Refining a nanobody against a DUF1364 domain-containing protein

The target is a DUF1364 domain-containing protein from Pseudomonadota: MTDLRKLARGQPCQLRLPGICNHDNETTVLAHVKAGWCGSSKPPDICGIWMCSNCHDVFDGRRYSEYSRTELDAEALRALTQQLVWYVRHGVVRW

The starting nanobody is: QVQLVESGGGLVQPGGSLRLSCAASRSLDDYYEYGWYRQAPGKERESVASHSQWRPPYYADSVKGRFTISRDNAKNTVYLQMNSLKPEDTAVYYCTTYDYYEPDFSWGQGTQVTVSS

Modelled complex:
Amino acid sequence: MTDLRKLARGQPCQLRLPGICNHDNETTVLAHVKAGWCGSSKPPDICGIWMCSNCHDVFDGRRYSEYSRTELDAEALRALTQQLVWYVRHGVVRW
Amino acid sequence: QVQLVESGGGLVQPGGSLRLSCAASRSLDDYYEYGWYRQAPGKERESVASHSQWRPPYYADSVKGRFTISRDNAKNTVYLQMNSLKPEDTAVYYCTTYDYYEPDFSWGQGTQVTVSS
């Protein structure tokens, strides 16, 4: 089974919030999107996207930005669909 | 990978205008984002403007109303029109693109803009 967290290392940010993203692949991690998940449980790694450190901090609310939660979730939806298509095209996920 | 070459920088007096160009080595279709970053000596690189087809253009607060990002698809070129230039705009300006289809950032080598009396 592919380790999706390890695969995210060095990848370009998929979220790319304007004015926030640092374009620094070395900071990229697999960031979990928690829509539809409750409590302290993390979603499965397949529900993650590649985020640079700046985008990750803003998306998780550790850093202030002028983006609303609605705007952040819309960007995450876009990024998640692009991430899933990438996984299928590169044989990480069979479909 | 897209190769990017910036041009149009130079020395200009405060209040002047410059138009930066960024020639891409291949077509930038609707699956590319493009933008401009700048870096002044001793400062961190900062986003200036960016655009993609699913969002309005982004501009940093320091340049809103003065700078305009655009592209000419027939020429595979991205532009930054810079009006009402201030000494604070002095920096090396870098063009950048992002390919949605095969995720990758591309950067130009930069062009110097100097705003001085």
């Amino acid at each position: 089974m592919t380790d999706l967290r390890k695969l995210a290392r060095g990848q370009p940010c998929q979220l790319r919030l304007p004015g926030i993203c640092n374009h620094d692949n070395e900071t990229t991690v697999l960031a979990h999107v928690k829509a539809g998940w409750c409590g302290s449980s993390k979603p499965p790694d397949i529900c993650g996207i590649w985020m640079c450190s700046n985008c990750h901090d803003v998306f998780d609310g550790r850093r202030y930005s002028e983006y609303s939660r609605t705007e952040l979730d819309a960007e995450a939806l876009r990024a998640l669909t692009q991430q899933l298509v990438w996984y299928v095209r590169h044989g990480v996920v069979r479909w | 990978q897209v190769q990017l070459v910036e041009s149009g920088g130079g020395l200009v007096q405060p209040g002047g205008s410059l138009r930066l160009s960024c020639a891409a080595s291949r077509s930038l279709d609707d699956y590319y984002e493009y933008g401009w970053y700048r870096q002044a000596p001793g400062k961190e690189r900062e986003s200036v403007a960016s655009h993609s087809q699913w969002r309005p253009p982004y501009y940093a607060d320091s340049v809103k109303g003065r700078f305009t990002i655009s592209r000419d698809n027939a020429k595979n070129t991205v532009y930054l029109q810079m009006n009402s230039l201030k000494p604070e705009d002095t920096a090396v300006y870098y063009c950048t693109t992002y390919d949605y289809y095969e995720p990758d950032f591309s950067w130009g080598q930069g062009t110097q803009v100097t705003v001085s009396s």

Every structure here, and every gain, loss or lack of change in binding, is computed rather than measured.

What happens when the starting nanobody takes Arg55Leu, Glu102Asp and Phe105Trp? In CDR2, Arg55 forms a salt bridge with target Glu75 and a hydrogen bond to the target's Arg16 backbone. In CDR3, Glu102 engages target Arg89 and His90, while Phe105 touches target Pro12, Arg16 and His23.

The variant is predicted to bind far worse and is dropped. Leu55 and Trp105 still touch the target, but Asp102 has no steady partner. Losing the salt bridges probably contributes.

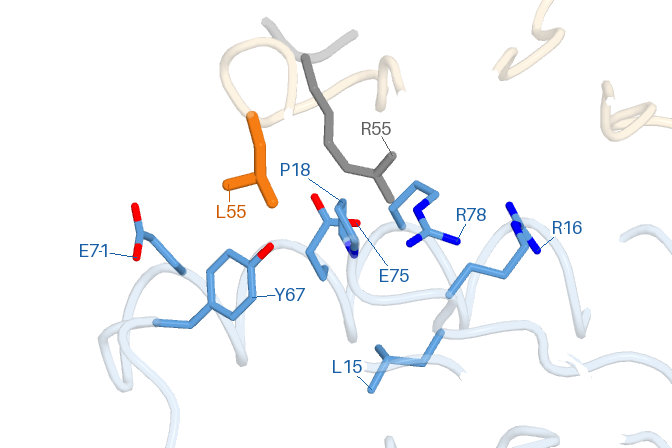
Arg55Leu near target Arg16, Pro18 and Glu75, with the old side chain gray, the new one orange and target residues blue. Throughout, dashed lines are the polar contacts of just the one model drawn; the discussion ignores those that don't recur across predictions.

How do Pro57Ile, Pro103Leu and Phe105Val fare? Binder Pro57 has no lasting contact, Pro103 in CDR3 rests on target Trp86, and Phe105 meets target Pro12, Arg16 and His23.

This design is predicted to bind better and becomes the current lead. Leu103 nestles against target Gln14, Trp50, Gln82, Gln83 and Trp86, its backbone hydrogen-bonding to that Gln14. Ile57 finds no partner, and Val105 keeps only target Pro12. Leucine plausibly fills a tryptophan-lined hollow, though this trial cannot separate the substitutions.

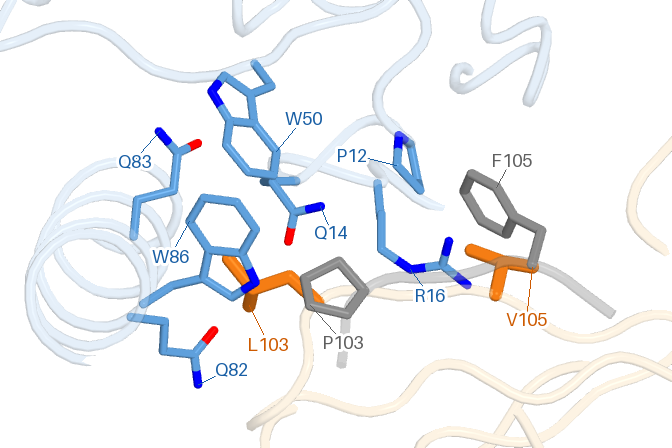
Pro103Leu and Phe105Val with target Pro12, Gln14, Trp50 and Trp86.

What about Tyr98Phe and Tyr100Met in CDR3? Tyr98 hydrogen-bonds to target Gln14 and lies against target Arg16, while Tyr100 touches target Arg78 and Gln82.

The pair is predicted to bind better and is carried forward. Phe98 retains the packing without the hydrogen bond, and Met100 only grazes target Gln82. These contacts do not explain the gain.

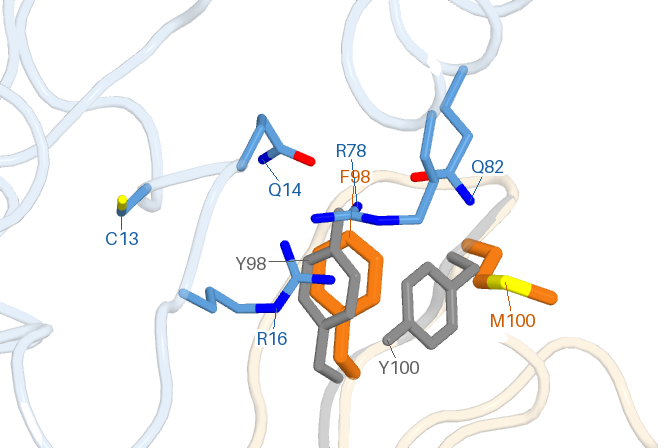
Tyr98Phe and Tyr100Met with target Gln14, Arg16, Arg78 and Gln82.

Does Tyr101Glu matter, at a CDR3 position whose backbone hydrogen-bonds to target Arg89?

Predicted binding is about the same, so Tyr101 stays. Glu101 makes the same backbone bond, which probably depends little on the side chain, and gains no salt bridge.

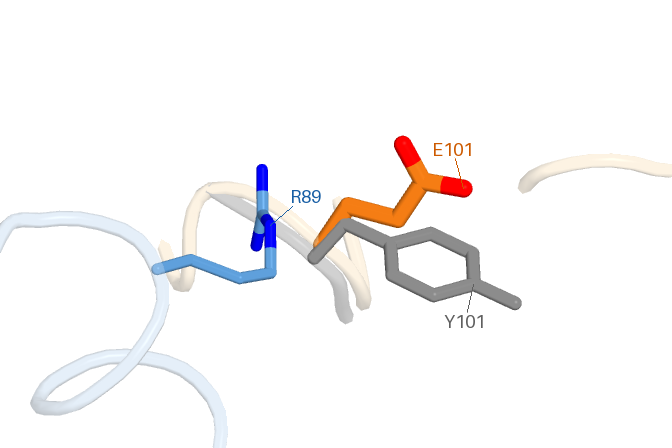
Tyr101Glu beside target Arg89.

What does Leu103Ala do, given that the leucine sits among target Gln14, Trp50, Gln82, Gln83 and Trp86?

With alanine, the nanobody is predicted to bind worse, and leucine is retained. Ala103 merely brushes the hollow, and the backbone bond to target Gln14 disappears. This lone substitution suggests that leucine's nonpolar bulk matters.

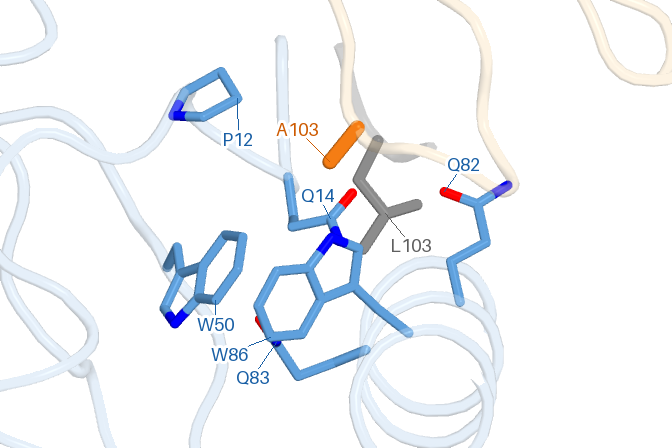
Leu103Ala among target Gln14, Trp50 and Trp86.

How does the current lead respond to Phe98Tyr and Met100Asp? Phe98 lies against target Gln14 and Arg16, and Met100 skims target Gln82.

It is predicted to bind about as well, and neither substitution is kept. Tyr98 regains its hydrogen bond to target Gln14, Asp100 hardly reaches the target, and binder Glu102 loses its salt bridge to target Arg89. Either ring seems acceptable at 98, unless opposing effects cancel.

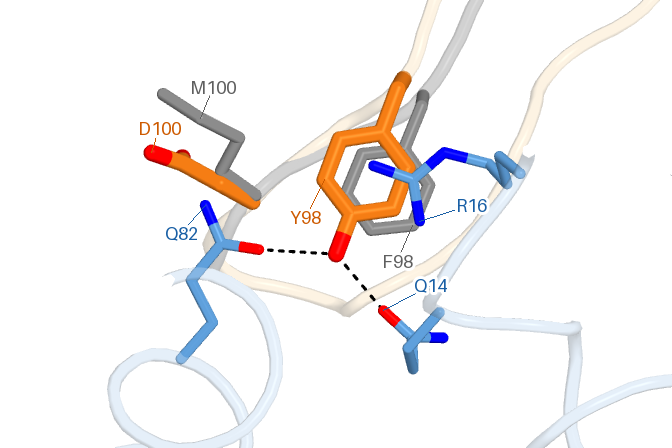
Phe98Tyr and Met100Asp with target Gln14, Arg16 and Gln82.

What follows from Glu33Trp, Ser50Trp and Trp54Gln? Glu33 in CDR1 forms a salt bridge with target Arg16. In CDR2, Ser50 brushes target Pro18 and Trp54 leans on target Arg78.

The result is predicted to bind far worse and is set aside. Trp33 meets target Arg78 and Trp50 meets target Pro18, but Gln54 makes little contact. The salt bridge vanishes, as do binder Arg55's bonds to the target backbone, and added bulk apparently cannot replace them.

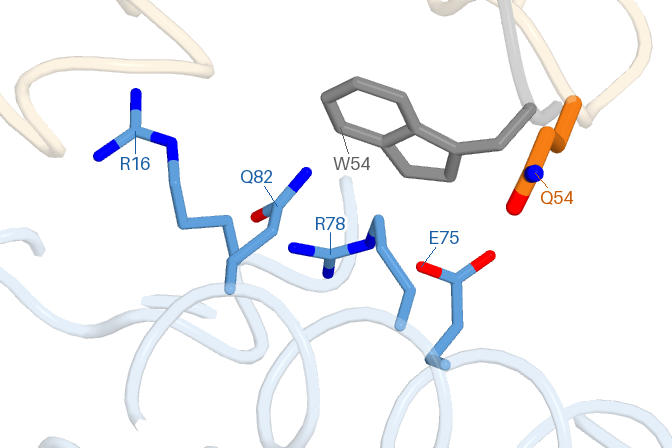
Trp54Gln near target Glu75, Arg78 and Gln82.

Where do Glu33Arg, Tyr58Arg and Leu103Pro take the design? Glu33 pairs with target Arg16, Tyr58 in CDR2 covers target Pro18 and Gly19, and Leu103 fills the hollow at target Trp50 and Trp86.

It is predicted to bind far worse, so the current lead stands. The nanobody shifts, with Arg33 pairing with target Glu75 and Arg58 with target Glu66. Pro103 makes backbone contacts, but its packing shrinks to target Trp86. The new salt bridges seem a poor exchange for the original fit.

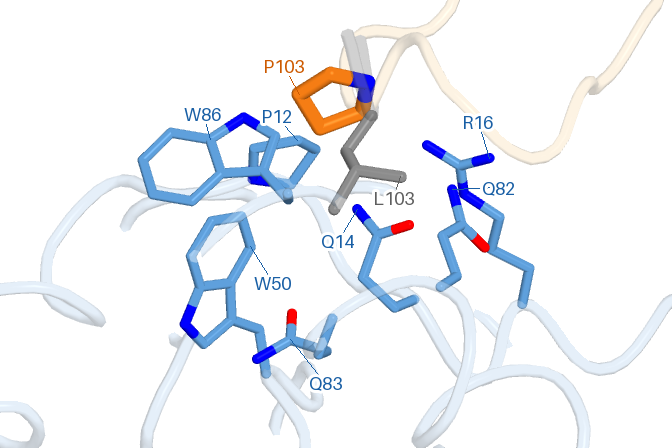
Leu103Pro with target Gln14, Arg16, Trp50 and Trp86.

What if Glu33Leu, Phe98Ile and Leu103Gln come together? Binder Glu33 and Phe98 both engage target Arg16, while Leu103 touches the target's Trp50 and Trp86.

This combination is predicted to bind far worse and is discarded. No reliable bound arrangement emerges, so new contacts cannot be described. Removing a charge partner, a ring and a nonpolar plug may leave too little to position the nanobody.

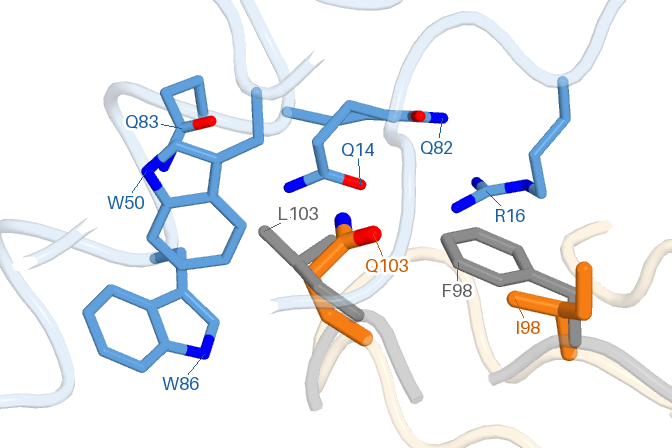
Leu103Gln and Phe98Ile with target Gln14, Arg16, Trp50 and Trp86.

Does Tyr32Pro make a difference, when this CDR1 tyrosine has no consistent target contact?

The proline variant is predicted to bind better and becomes the current lead. Pro32 has no steady partner either. Binder Ser50 settles onto target Pro18, while Arg55 loses its bond to the target's Arg16 backbone but also its repulsive closeness to that residue. Proline may stiffen the loop beside binder Glu33, though the contacts offer no clear explanation.

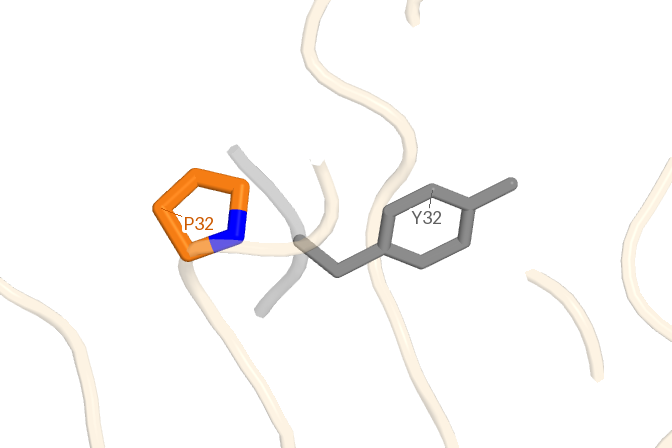
Tyr32Pro, with no target residue near enough to draw.

How do Ser50Arg and Arg55Asn work out? Both original residues touch target Pro18, and Arg55 also pairs with target Glu75 and bonds to the target's Leu15 backbone.

The design is predicted to bind worse and is not kept. Arg50 takes over the salt bridge, while Asn55 scarcely reaches target Glu75. Relocating the charge seems insufficient, perhaps because the backbone bond is not replaced.

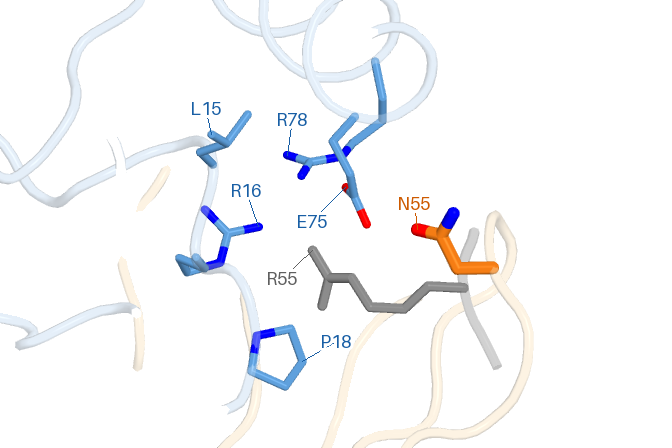
Arg55Asn near target Leu15, Pro18 and Glu75.

What is the effect of Trp54Asp, Phe98Tyr and Asp104Glu? Trp54 rests on target Arg78, Phe98 now touches target Arg16 and Gln82, and Asp104 in CDR3 grazes target Pro12.

The current lead stays, as this variant is predicted to bind worse. Asp54 has no stable contact, Tyr98 hydrogen-bonds to target Gln14 and Gln82, and Glu104 remains peripheral. Since tyrosine seemed acceptable earlier, losing tryptophan's broad face against the arginine is the likeliest cause.

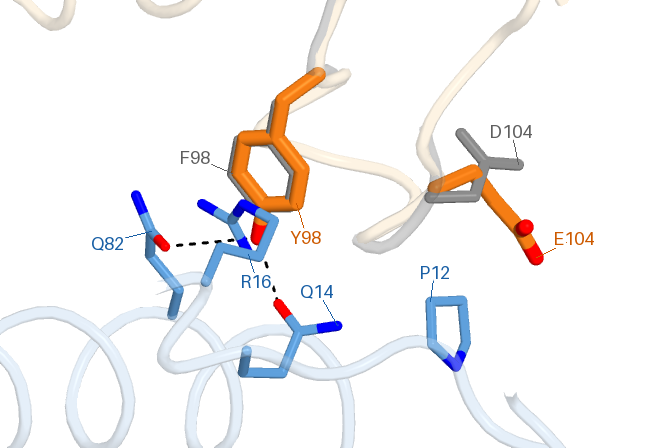
Phe98Tyr and Asp104Glu with target Pro12, Gln14, Arg16 and Gln82.

What does Phe98Asn do alone, replacing the ring that touches target Arg16 and Gln82?

It is predicted to bind worse, so phenylalanine remains. Asn98 touches and hydrogen-bonds to target Arg16 but leaves target Gln82. An aromatic surface is apparently worth more here than an added polar bond.

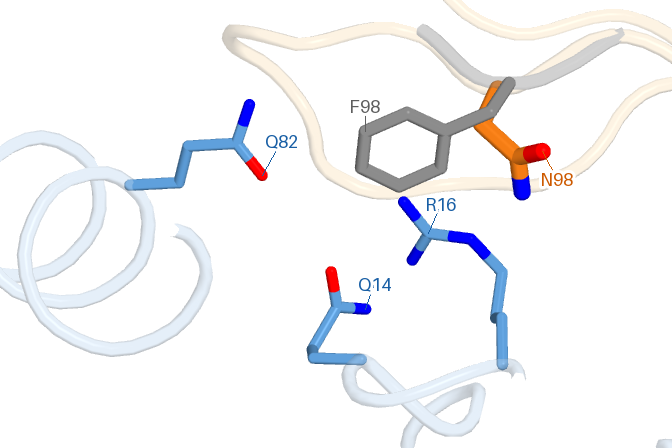
Phe98Asn beside target Gln14, Arg16 and Gln82.

How about Glu33Asn with Leu103Lys? These replace the partner of target Arg16 and the leucine against target Trp50, Gln82, Gln83 and Trp86.

The nanobody is predicted to bind far worse, and both are dropped. Asn33 has no lasting contact. Lys103 still reaches target Gln14 and the tryptophans, but not target Gln82 or Gln83. The missing salt bridge and a charge in largely nonpolar surroundings may both hurt.

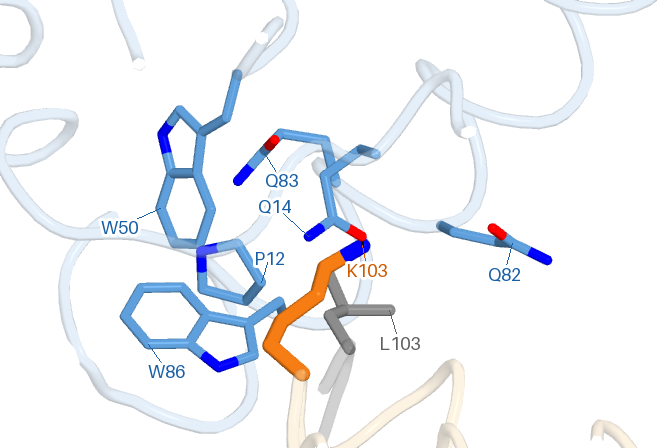
Leu103Lys among target Gln14, Trp50 and Trp86.

What comes of Phe98Ile and Leu103Ser, where Phe98 meets target Arg16 and Gln82 and Leu103 occupies the target's hollow?

This pair is predicted to bind worse, leaving the current lead in place. Ile98 keeps only target Arg16. Ser103 touches target Pro12 and hydrogen-bonds to target Gln14, but loses the tryptophans. Reduced packing is the probable cost.

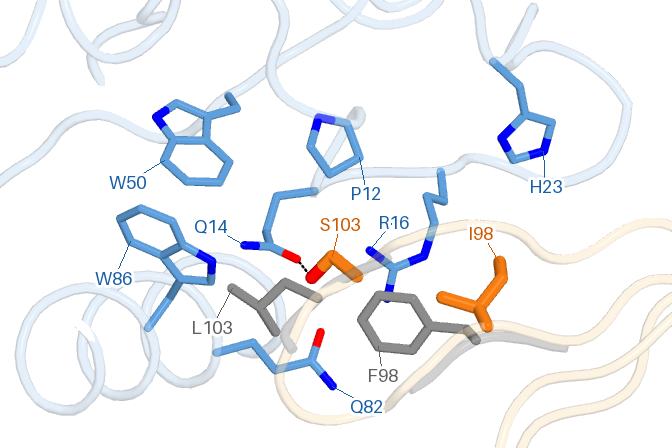
Leu103Ser and Phe98Ile with target Pro12, Gln14, Arg16 and Trp86.

How do Tyr101Ile and Val105Trp compare with the current lead? Tyr101 lies along target Arg89, and Val105 lightly touches target Arg16.

The variant is predicted to bind worse and is passed over. Ile101 preserves its contact, and Trp105 reaches target Arg16 and His23. However, binder Trp107 loses target His23 and binder Ser50 loses target Pro18, so the larger ring may disturb the surrounding fit.

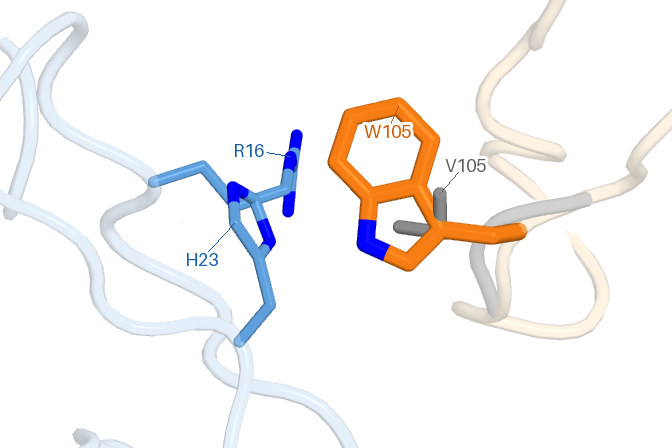
Val105Trp beside target Arg16 and His23.

What do Glu33Leu and Leu103Thr bring? Glu33 holds the salt bridge to target Arg16, and Leu103 sits against target Trp50 and Trp86.

The design is predicted to bind far worse and is not adopted. Its placement is too uncertain to assign contacts. Leucine cannot pair with a charge and threonine is small and polar, so both anchors are probably compromised.

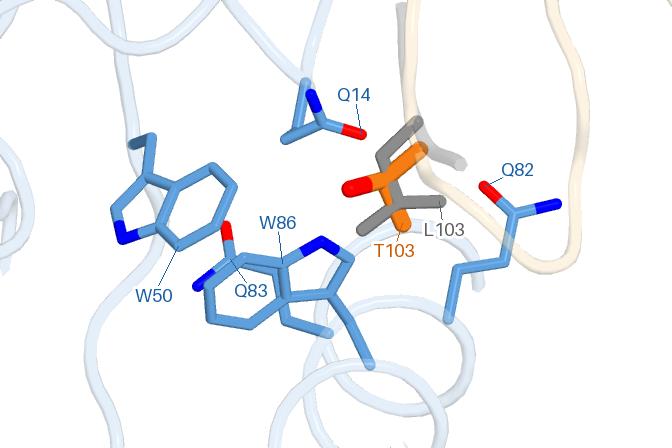
Leu103Thr with target Gln14, Trp50 and Trp86.

The best design carries Tyr32Pro, Pro57Ile, Tyr98Phe, Tyr100Met, Pro103Leu and Phe105Val. It has a confidently modelled interface and is predicted to bind far better than the start: QVQLVESGGGLVQPGGSLRLSCAASRSLDDYPEYGWYRQAPGKERESVASHSQWRPIYYADSVKGRFTISRDNAKNTVYLQMNSLKPEDTAVYYCTTFDMYELDVSWGQGTQVTVSS

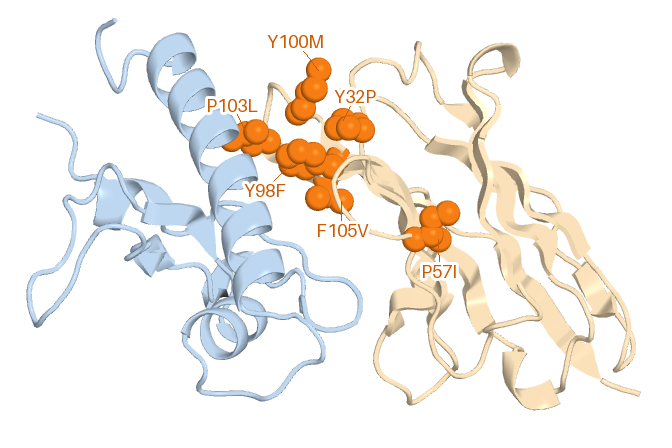
The final complex, with the target pale blue, the binder pale orange and side chains that differ from the start as orange spheres.

Against this target, the predictions favor leucine at binder position 103, filling the hollow at target Trp50 and Trp86, and an aromatic ring at 98 against target Arg16. Single substitutions support both, as well as proline at 32, which helps without steady contact. They also favor binder Glu33 paired with target Arg16, Arg55 with target Glu75, and Trp54 against target Arg78, although these positions change only alongside others. Binder Ser50 and Tyr58 cover target Pro18, and framework Tyr37 and Trp107 meet target His23.

Binder positions 100 and 101 appear more forgiving. The predictions argue against removing the acid at 33, putting small or polar residues at 103, trading the rings at 54 and 98 for small polar groups and, less certainly, placing tryptophan at 105.